The target is a YqgF/RNase H-like domain-containing protein from Bacillota, possibly a single domain of it.

Target sequence: MIIAIDPGRDKCGLAVVKKDLTVEYKEVVATTDLKSKVEKTQEKYQVEDLVLGDGTKSQEIKIEIEEFFKRVIIVDEAHSTLEARAIYWQDNPPTGWRRLLPTSLQTPPQPIDDYVAVILATRYLKKD

Starting nanobody, numbered sequentially along the chain: EVQLVESGGGLVQAGGSLRLSCVASGISISDLNLAWYRQPPGNERDWVATIFDEIKLYADSVKGRFTVSRDNAKNTLYLQMNSLEPEDTATYYCWDRNNNIWGQGTLVTVSS

A model of the two together, with the target as the first chain:
Amino acid sequence: MIIAIDPGRDKCGLAVVKKDLTVEYKEVVATTDLKSKVEKTQEKYQVEDLVLGDGTKSQEIKIEIEEFFKRVIIVDEAHSTLEARAIYWQDNPPTGWRRLLPTSLQTPPQPIDDYVAVILATRYLKKD
Amino acid sequence: EVQLVESGGGLVQAGGSLRLSCVASGISISDLNLAWYRQPPGNERDWVATIFDEIKLYADSVKGRFTVSRDNAKNTLYLQMNSLEPEDTATYYCWDRNNNIWGQGTLVTVSS
């Protein structure tokens, strides 16, 4: 089981993913709340490894939360948003006018940072 | 043509278990990213679970009780439902987003 974080300026994605790729938990968290959320998550799951994306604010976020983990692994976020959008639409079918367009041509109406975190965790777990 | 056919629904008492099947024809299930949805009586369809490649996601209401899986040899997607509650009463559908194909549905009734 690992924790993965999609770092961002205003919002972060947080995911807890099992080695069999079952998503145990995911959430979009305000960046200002991230440290308290990580502490709370570790009260429940007590995982050793953090997978952290290499995106905006990654270094600042690492410094803030690395104390909660034995190891922090930085991973490349390239193309993770496209995969995250595919899963988002599978879970959240388009409604109203959005049904008139292919989902490949539209941006989700809500943040998907939590789905990006799932993708980062998955990439690490498949390589490991 | 591509078809999805659900089965395994029925009447079960609260606390019981059922396993639903979704059999694909005209396409290999190993090439599909599929979801289970349910429609309670008089309500809209709600997302239940997704299998996307090997990634498994669940709605909060079923997490820990339901398990999605697939058997490529049988071209079948499964939904194992444990610790069933009356609120799980619904018609269950499998859905292929890429082809926008729904099955006909299988009714699950959970009695008190």

Every structure and effect described here came from computation, and none was confirmed by experiment.

## Round 1: position 52

We began in the nanobody's CDR2 with p.Phe52Tyr. The phenylalanine rested against the target's helical Ala86 and Ile87.

After this swap, the predicted affinity was higher, and the variant became the incumbent. Tyrosine kept the same partners, while the binder's Glu54 picked up contact with the target's Leu21. The added hydroxyl showed no hydrogen bond to the target, so the benefit may have come from a subtle resettling of the loop.

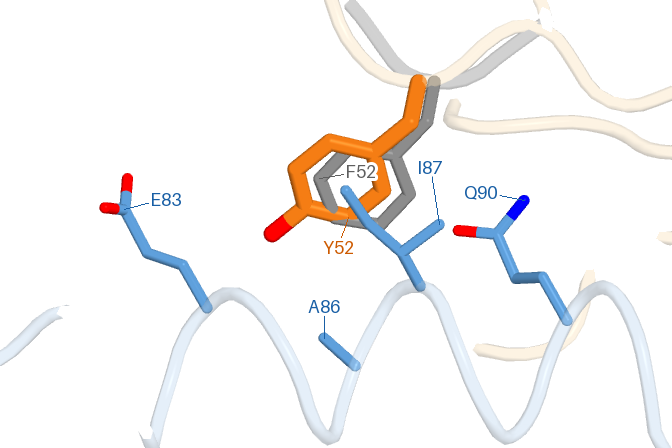
Here is p.Phe52Tyr beside the target's Glu83, Ala86, Ile87 and Gln90, with the old side chain gray, the new one orange and target residues blue. Only one of the repeated predictions is pictured each time, with dashes for its possible hydrogen bonds; the text counts only contacts that most of the models share.

## Round 2: position 54

Next came p.Glu54Ile, at the CDR2 glutamate that now leaned on the target's Leu21.

Per the model, binding moved sharply downward, and the incumbent stayed. The variant had no reliable placement on the target. Isoleucine might seem a natural partner for leucine, but losing the charge and branching next to the backbone could each have unsettled this turn.

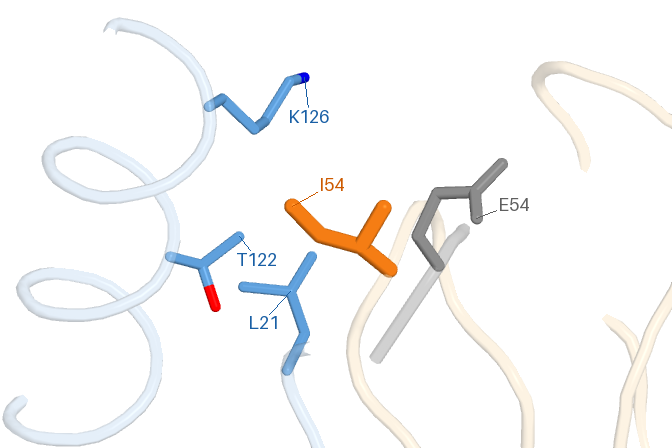
This view shows p.Glu54Ile with the target's Leu21, Thr122 and Lys126.

## Round 3: position 55

One residue along was p.Ile55Ser. This CDR2 isoleucine lay against Val118 and Thr122 on a target helix.

The takeaway was that predicted binding deteriorated severely, so the swap was dropped. No trustworthy complex emerged. Serine is small and polar, and it probably could not replace the close nonpolar fit of isoleucine.

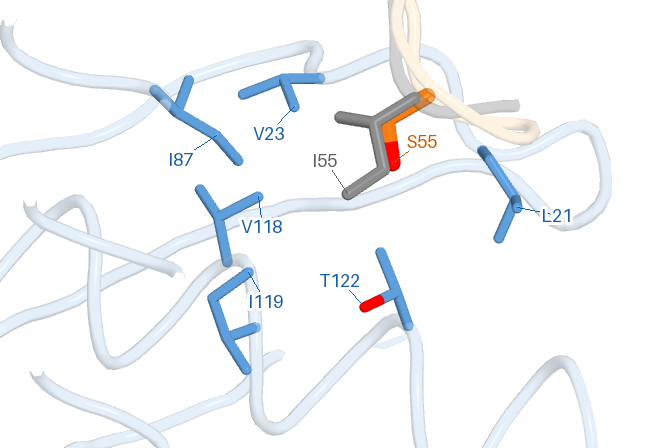
Overlaid on the earlier pose, p.Ile55Ser appears with the target's Leu21, Val23, Ile87, Val118, Ile119 and Thr122.

## Round 4: positions 57, 58 and 97

This round combined p.Leu57Ile and p.Tyr58Phe in CDR2 with p.Arg97Lys in CDR3. Leu57 touched the target's Val23, Lys26 and Ile87, and Tyr58 touched its Thr22. Arg97 lay along the target's Trp89 and Gln90 and hydrogen-bonded to Thr103.

After these swaps, the computed affinity was higher, and all three were carried forward. Ile57 now met Val23 and Tyr115, Phe58 only grazed Thr22, and Lys97 kept the arginine's contacts while also nestling against Thr103. Each swap preserved its residue's general chemistry and perhaps refined the fit, but we could not credit any one alone.

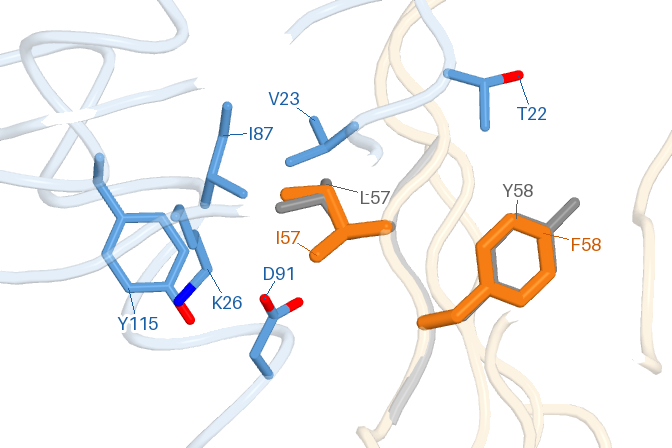
The swaps p.Leu57Ile and p.Tyr58Phe are drawn with the target's Thr22, Val23, Lys26, Ile87, Asp91 and Tyr115.

## Round 5: position 56

Then came p.Lys56Tyr in CDR2. The lysine hydrogen-bonded to the backbone of the target's Asp20 and touched Thr22, while its own backbone paired with those of Leu21 and Val23.

In the model, binding moved steeply downward, and we kept the incumbent. The variant could not be positioned with confidence. A flexible lysine can bring its amine to a backbone carbonyl, and a stiff aromatic ring presumably suited that spot less well.

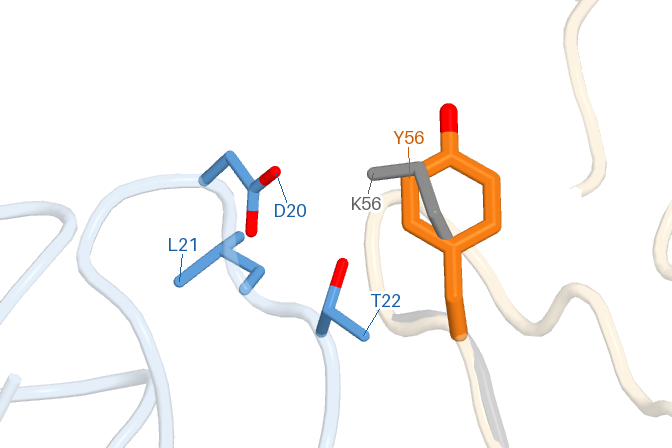
Here p.Lys56Tyr is shown alongside the target's Asp20, Leu21 and Thr22.

## Round 6: position 50

The swap p.Thr50Val changed a CDR2 threonine that sat against the target's Gln90 and hydrogen-bonded to Asp91.

The upshot was a large deterioration in predicted binding, and threonine stayed. There was no dependable pose to inspect. Valine has nearly the same shape but carries a methyl in place of the hydroxyl, which pointed to the bond with Asp91 as the likely loss.

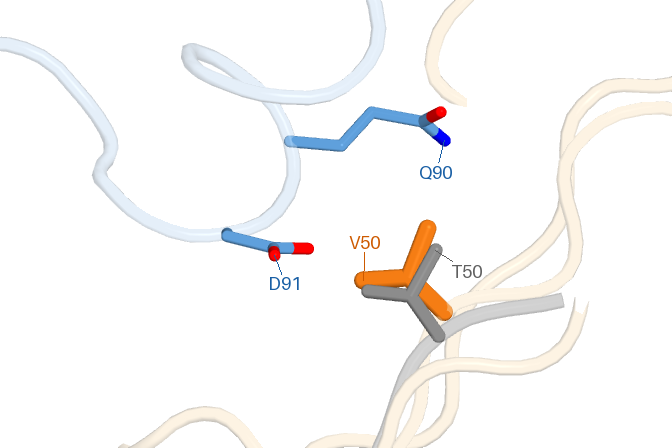
This close-up places p.Thr50Val by the target's Gln90 and Asp91.

## Round 7: position 35

We moved to the end of CDR1 for p.Ala35Gly. The alanine only brushed the target's Gln90.

With this swap, the expected affinity was higher, giving us a new incumbent. Glycine was just as marginal a contact, but the surroundings shifted. The binder's Tyr37 and the backbone of its Trp95 gained hydrogen bonds to Gln90, and its Lys63 gained one to the backbone of the target's Glu24. Meanwhile, the backbones of the binder's Asn33 and Leu34 released Gln90, and Ile57 left the target's Tyr115. Removing a methyl may have let Gln90 settle among better partners.

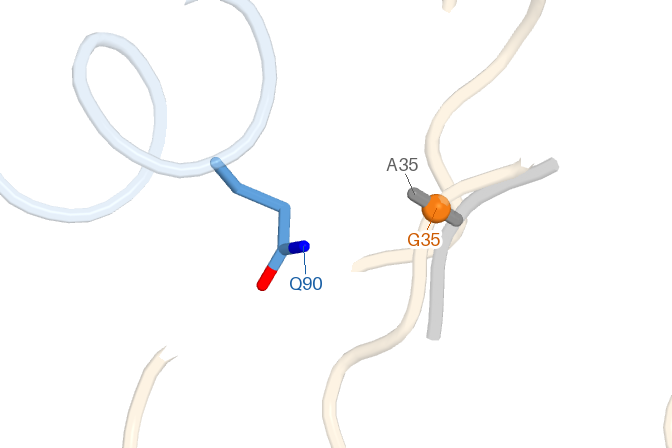
The swap p.Ala35Gly is shown next to the target's Gln90.

## Round 8: positions 28, 31 and 100

This round joined p.Ser28Asp and p.Asp31Lys in CDR1 with p.Asn100Asp in CDR3. None of the original residues had lasting contact with the target.

Per the model, binding moved neither up nor down to any real degree, so the incumbent remained. Asp28 and Lys31 stayed clear of the target, while Asp100 formed a salt bridge with its Arg99. Exposed charge pairs compete with water, which might explain why this one brought no evident gain.

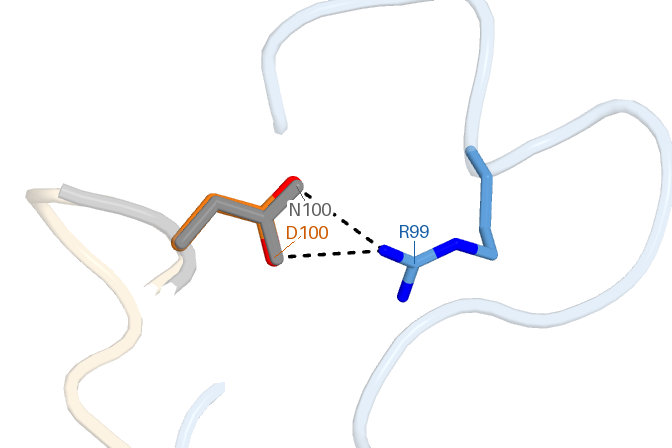
Here is p.Asn100Asp with the target's Arg99.

## Round 9: position 95

Next was p.Trp95Ile in CDR3. The tryptophan covered the target's Gln90, Pro93 and Pro94, and its backbone hydrogen-bonded to Gln90.

The takeaway was that modelled binding deteriorated greatly, and the swap was set aside. Isoleucine made no sustained contact. The binder also lost the Tyr37 bond to the Gln90 side chain, the Lys63 bond to Glu24, and the Lys97 contact with Trp89. Its Ile57 reached the target's Asp91 and Tyr115 without making up the loss. Prolines stack well on aromatic rings, and an aliphatic side chain probably could not supply that broad face.

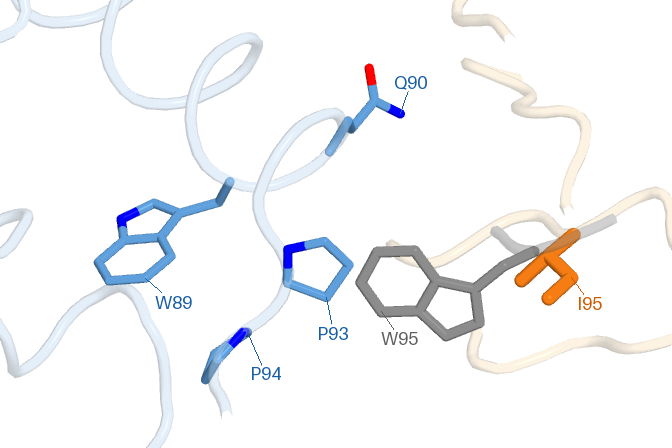
This view shows p.Trp95Ile with the target's Trp89, Gln90, Pro93 and Pro94.

## Round 10: positions 35, 50 and 55

Here p.Gly35Asp in CDR1 came with p.Thr50Met and p.Ile55Val in CDR2. Gly35 skimmed the target's Gln90, Thr50 touched Gln90 and bonded to Asp91, and Ile55 rested on Val118 and Thr122.

After these swaps, the predicted affinity was much lower, and none was kept. The model found no convincing arrangement. Aspartate added bulk and charge near Gln90, methionine removed the hydroxyl, and valine shortened a nonpolar contact. Any of these could have contributed, though the lost hydroxyl echoed round 6.

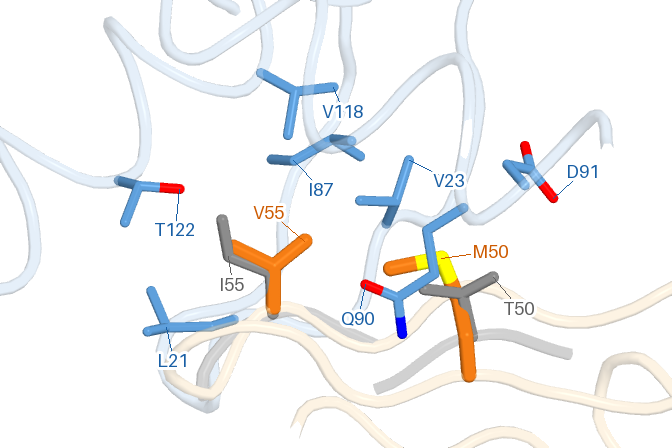
The swaps p.Ile55Val and p.Thr50Met appear with the target's Leu21, Val23, Ile87, Gln90, Asp91, Val118 and Thr122.

## Round 11: position 95

We returned to CDR3 with p.Trp95Met, replacing the ring that lay over the target's Gln90, Pro93 and Pro94.

In the model, binding moved downward, though less than with isoleucine, and tryptophan stayed. Methionine also found no stable contact, and the same interactions of the binder's Tyr37, Lys63 and Lys97 disappeared. Its Leu34 backbone regained Gln90, and Ile57 regained Tyr115. Methionine's flexibility may have softened the loss, but hydrophobicity alone seemed insufficient here.

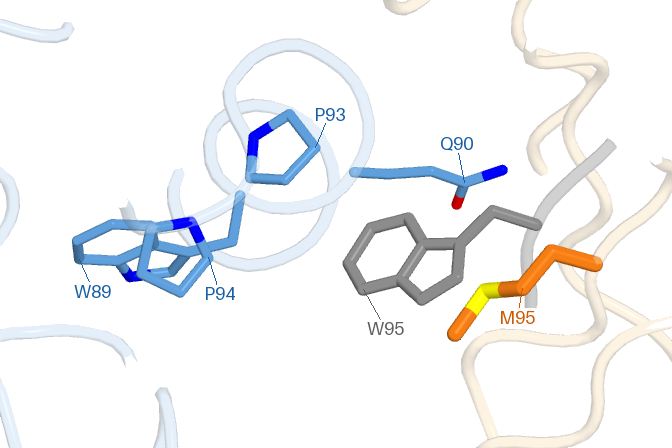
Here p.Trp95Met is drawn with the target's Trp89, Gln90, Pro93 and Pro94.

## Round 12: positions 28, 31 and 53

The CDR1 pair p.Ser28Asp and p.Asp31Lys returned, now with p.Asp53Glu in CDR2. None of these positions had been steadily touching the target.

The upshot was that predicted binding held about steady, leaving the incumbent in place. The CDR1 residues again stayed out of contact. The longer Glu53 formed a salt bridge with the target's Lys126 but also approached its Glu83, so attraction and repulsion may have cancelled.

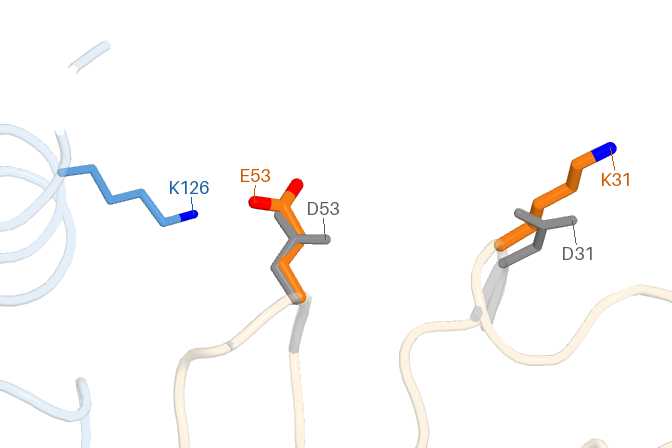
This close-up shows p.Asp53Glu and p.Asp31Lys with the target's Lys126.

## Round 13: position 100

Now p.Asn100Asp was tried alone, at a CDR3 asparagine with no persistent partner on the target.

After the swap, the computed affinity was about the same, and it was not adopted. This time the aspartate only grazed the target's Arg99, suggesting that the salt bridge of round 8 was a loose one.

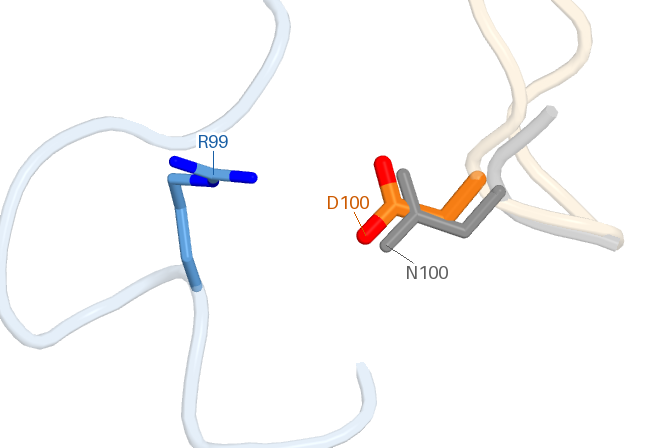
The swap p.Asn100Asp is shown with the target's Arg99.

## Round 14: position 55

Then came p.Ile55Phe, at the CDR2 residue seated on the target's Val118 and Thr122.

Per the model, binding moved far downward, and isoleucine was retained. No credible pose was found. Phenylalanine is nonpolar but larger and flatter, so together with the serine result, this suggested that the site selected for shape as well as hydrophobicity.

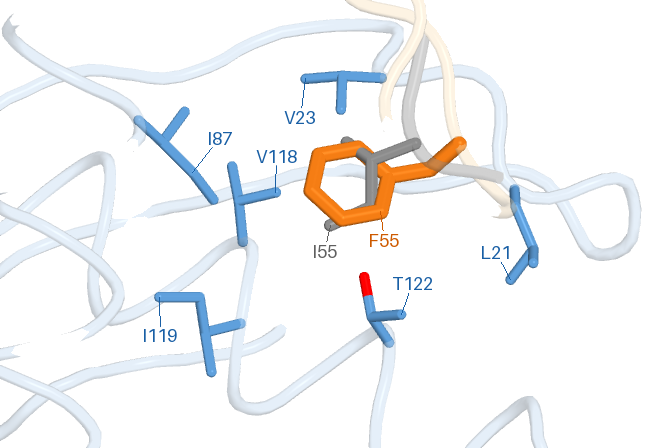
Here is p.Ile55Phe among the target's Leu21, Val23, Ile87, Val118, Ile119 and Thr122.

## Round 15: position 28

This round isolated p.Ser28Asp in CDR1, where serine had no regular contact with the target.

The takeaway was that expected binding held roughly steady, and the incumbent was unchanged. Aspartate made no lasting contact either, and was probably too distant for its charge to matter.

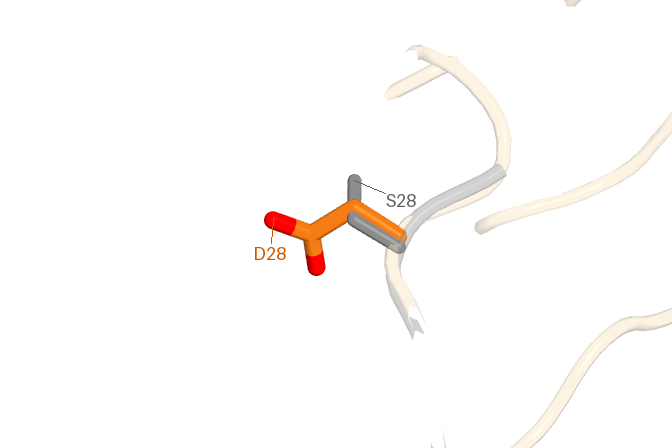
The swap p.Ser28Asp is shown with no target residue near enough to draw.

## Round 16: positions 52, 55 and 58

Within CDR2, p.Tyr52Phe came with p.Ile55Lys and p.Phe58Thr. Tyr52 lay on the target's Ala86 and Ile87, Ile55 on Val118 and Thr122, and Phe58 on Thr22.

After these swaps, the modelled affinity was far lower, and all were discarded. The complex was too uncertain to read. Lysine brought charge into a largely nonpolar site, but the variant also reversed round 1 and removed the ring at 58, so the blame could not be assigned.

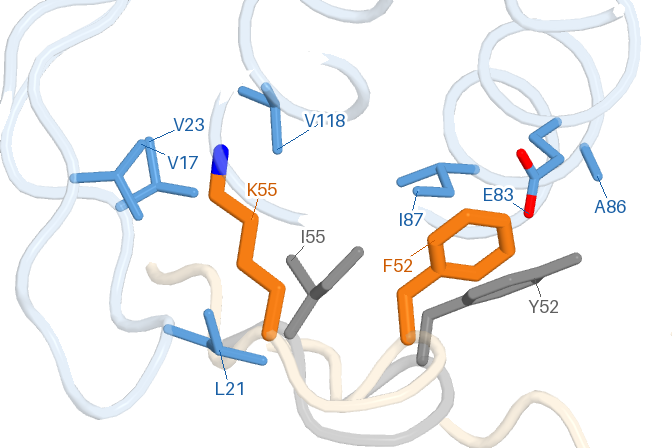
Overlaid on the earlier pose, p.Ile55Lys and p.Tyr52Phe appear with the target's Val17, Leu21, Val23, Glu83, Ala86, Ile87 and Val118.

## Round 17: position 56

We revisited p.Lys56Tyr, now with Gly35 in the binder. This CDR2 lysine still bonded to the backbone of the target's Asp20 and paired, backbone to backbone, with Leu21 and Val23.

In the model, binding again moved sharply downward, and lysine stayed. This time there was a pose to examine. Tyrosine preserved the backbone pairing but lost the bond to Asp20. The binder's Ile55 also lost Val118 and its Trp95 stopped resting on Gln90, although the Asn33 backbone regained a bond to Gln90. The lysine side chain therefore seemed to help seat the wider interface.

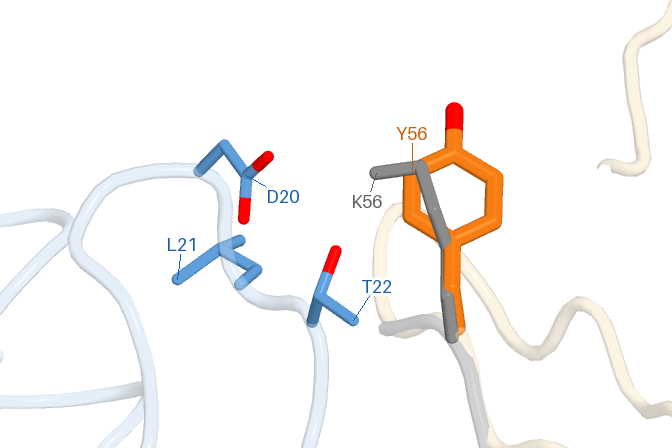
This view shows p.Lys56Tyr with the target's Asp20, Leu21 and Thr22.

## Round 18: position 55

The swap p.Ile55Arg replaced the CDR2 isoleucine lying against the target's Val118 and Thr122.

The upshot was a severe deterioration in predicted binding, so the incumbent stood. The model offered no reliable placement. A long, charged side chain presumably fitted poorly in this compact, mostly nonpolar site.

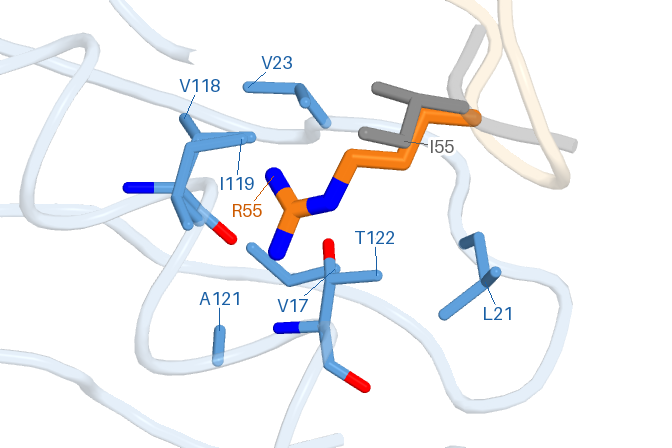
Overlaid on the earlier pose, p.Ile55Arg appears with the target's Val17, Leu21, Val23, Val118, Ile119, Ala121 and Thr122.

## What this target wanted

The best design emerged from round 7, carrying p.Ala35Gly, p.Phe52Tyr, p.Leu57Ile, p.Tyr58Phe and p.Arg97Lys. Its interface was modelled with confidence, and it was predicted to bind far better than the start.

Final sequence: EVQLVESGGGLVQAGGSLRLSCVASGISISDLNLGWYRQPPGNERDWVATIYDEIKIFADSVKGRFTVSRDNAKNTLYLQMNSLEPEDTATYYCWDKNNNIWGQGTLVTVSS

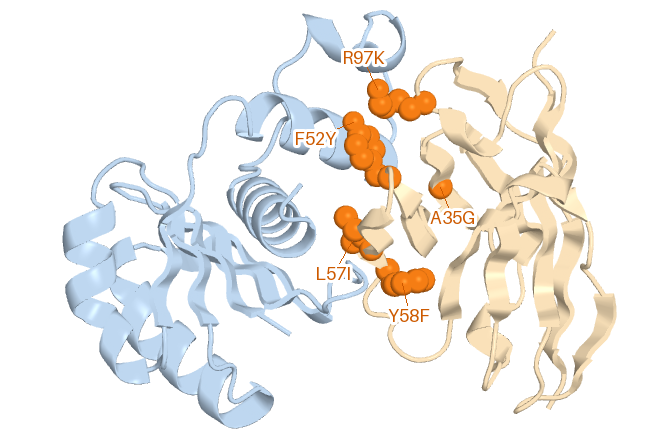
The whole final complex is shown with the target pale blue, the binder pale orange and the changed side chains as orange spheres.

Around the target's Gln90 and Asp91, the predictions favored a binder with glycine at 35, threonine's hydroxyl at 50, and tryptophan at 95 reaching across to Pro93 and Pro94. Tyr52 covered the target's Ala86 and Ile87, and Lys97 lay along Trp89 and Gln90. The framework's Tyr37, Trp47, Lys63 and Trp102 also made contact, though they were never varied.

Along the target's loop from Asp20 to Val23 and the nearby helix, the predictions favored CDR2 backbone pairing, with lysine at 56 and isoleucine at 55. Ile57 and Phe58 added nonpolar contacts, with a benefit seen only jointly with Lys97.

The predictions argued against changing the size or polarity of Ile55, putting isoleucine at 54 or tyrosine at 56, or removing the hydroxyl at 50 or the ring at 95. Swaps at the peripheral positions 28, 31, 53 and 100 brought no computed gain, even when a salt bridge formed. What the model favored was a close fit and well-placed hydrogen bonds in the heart of the interface.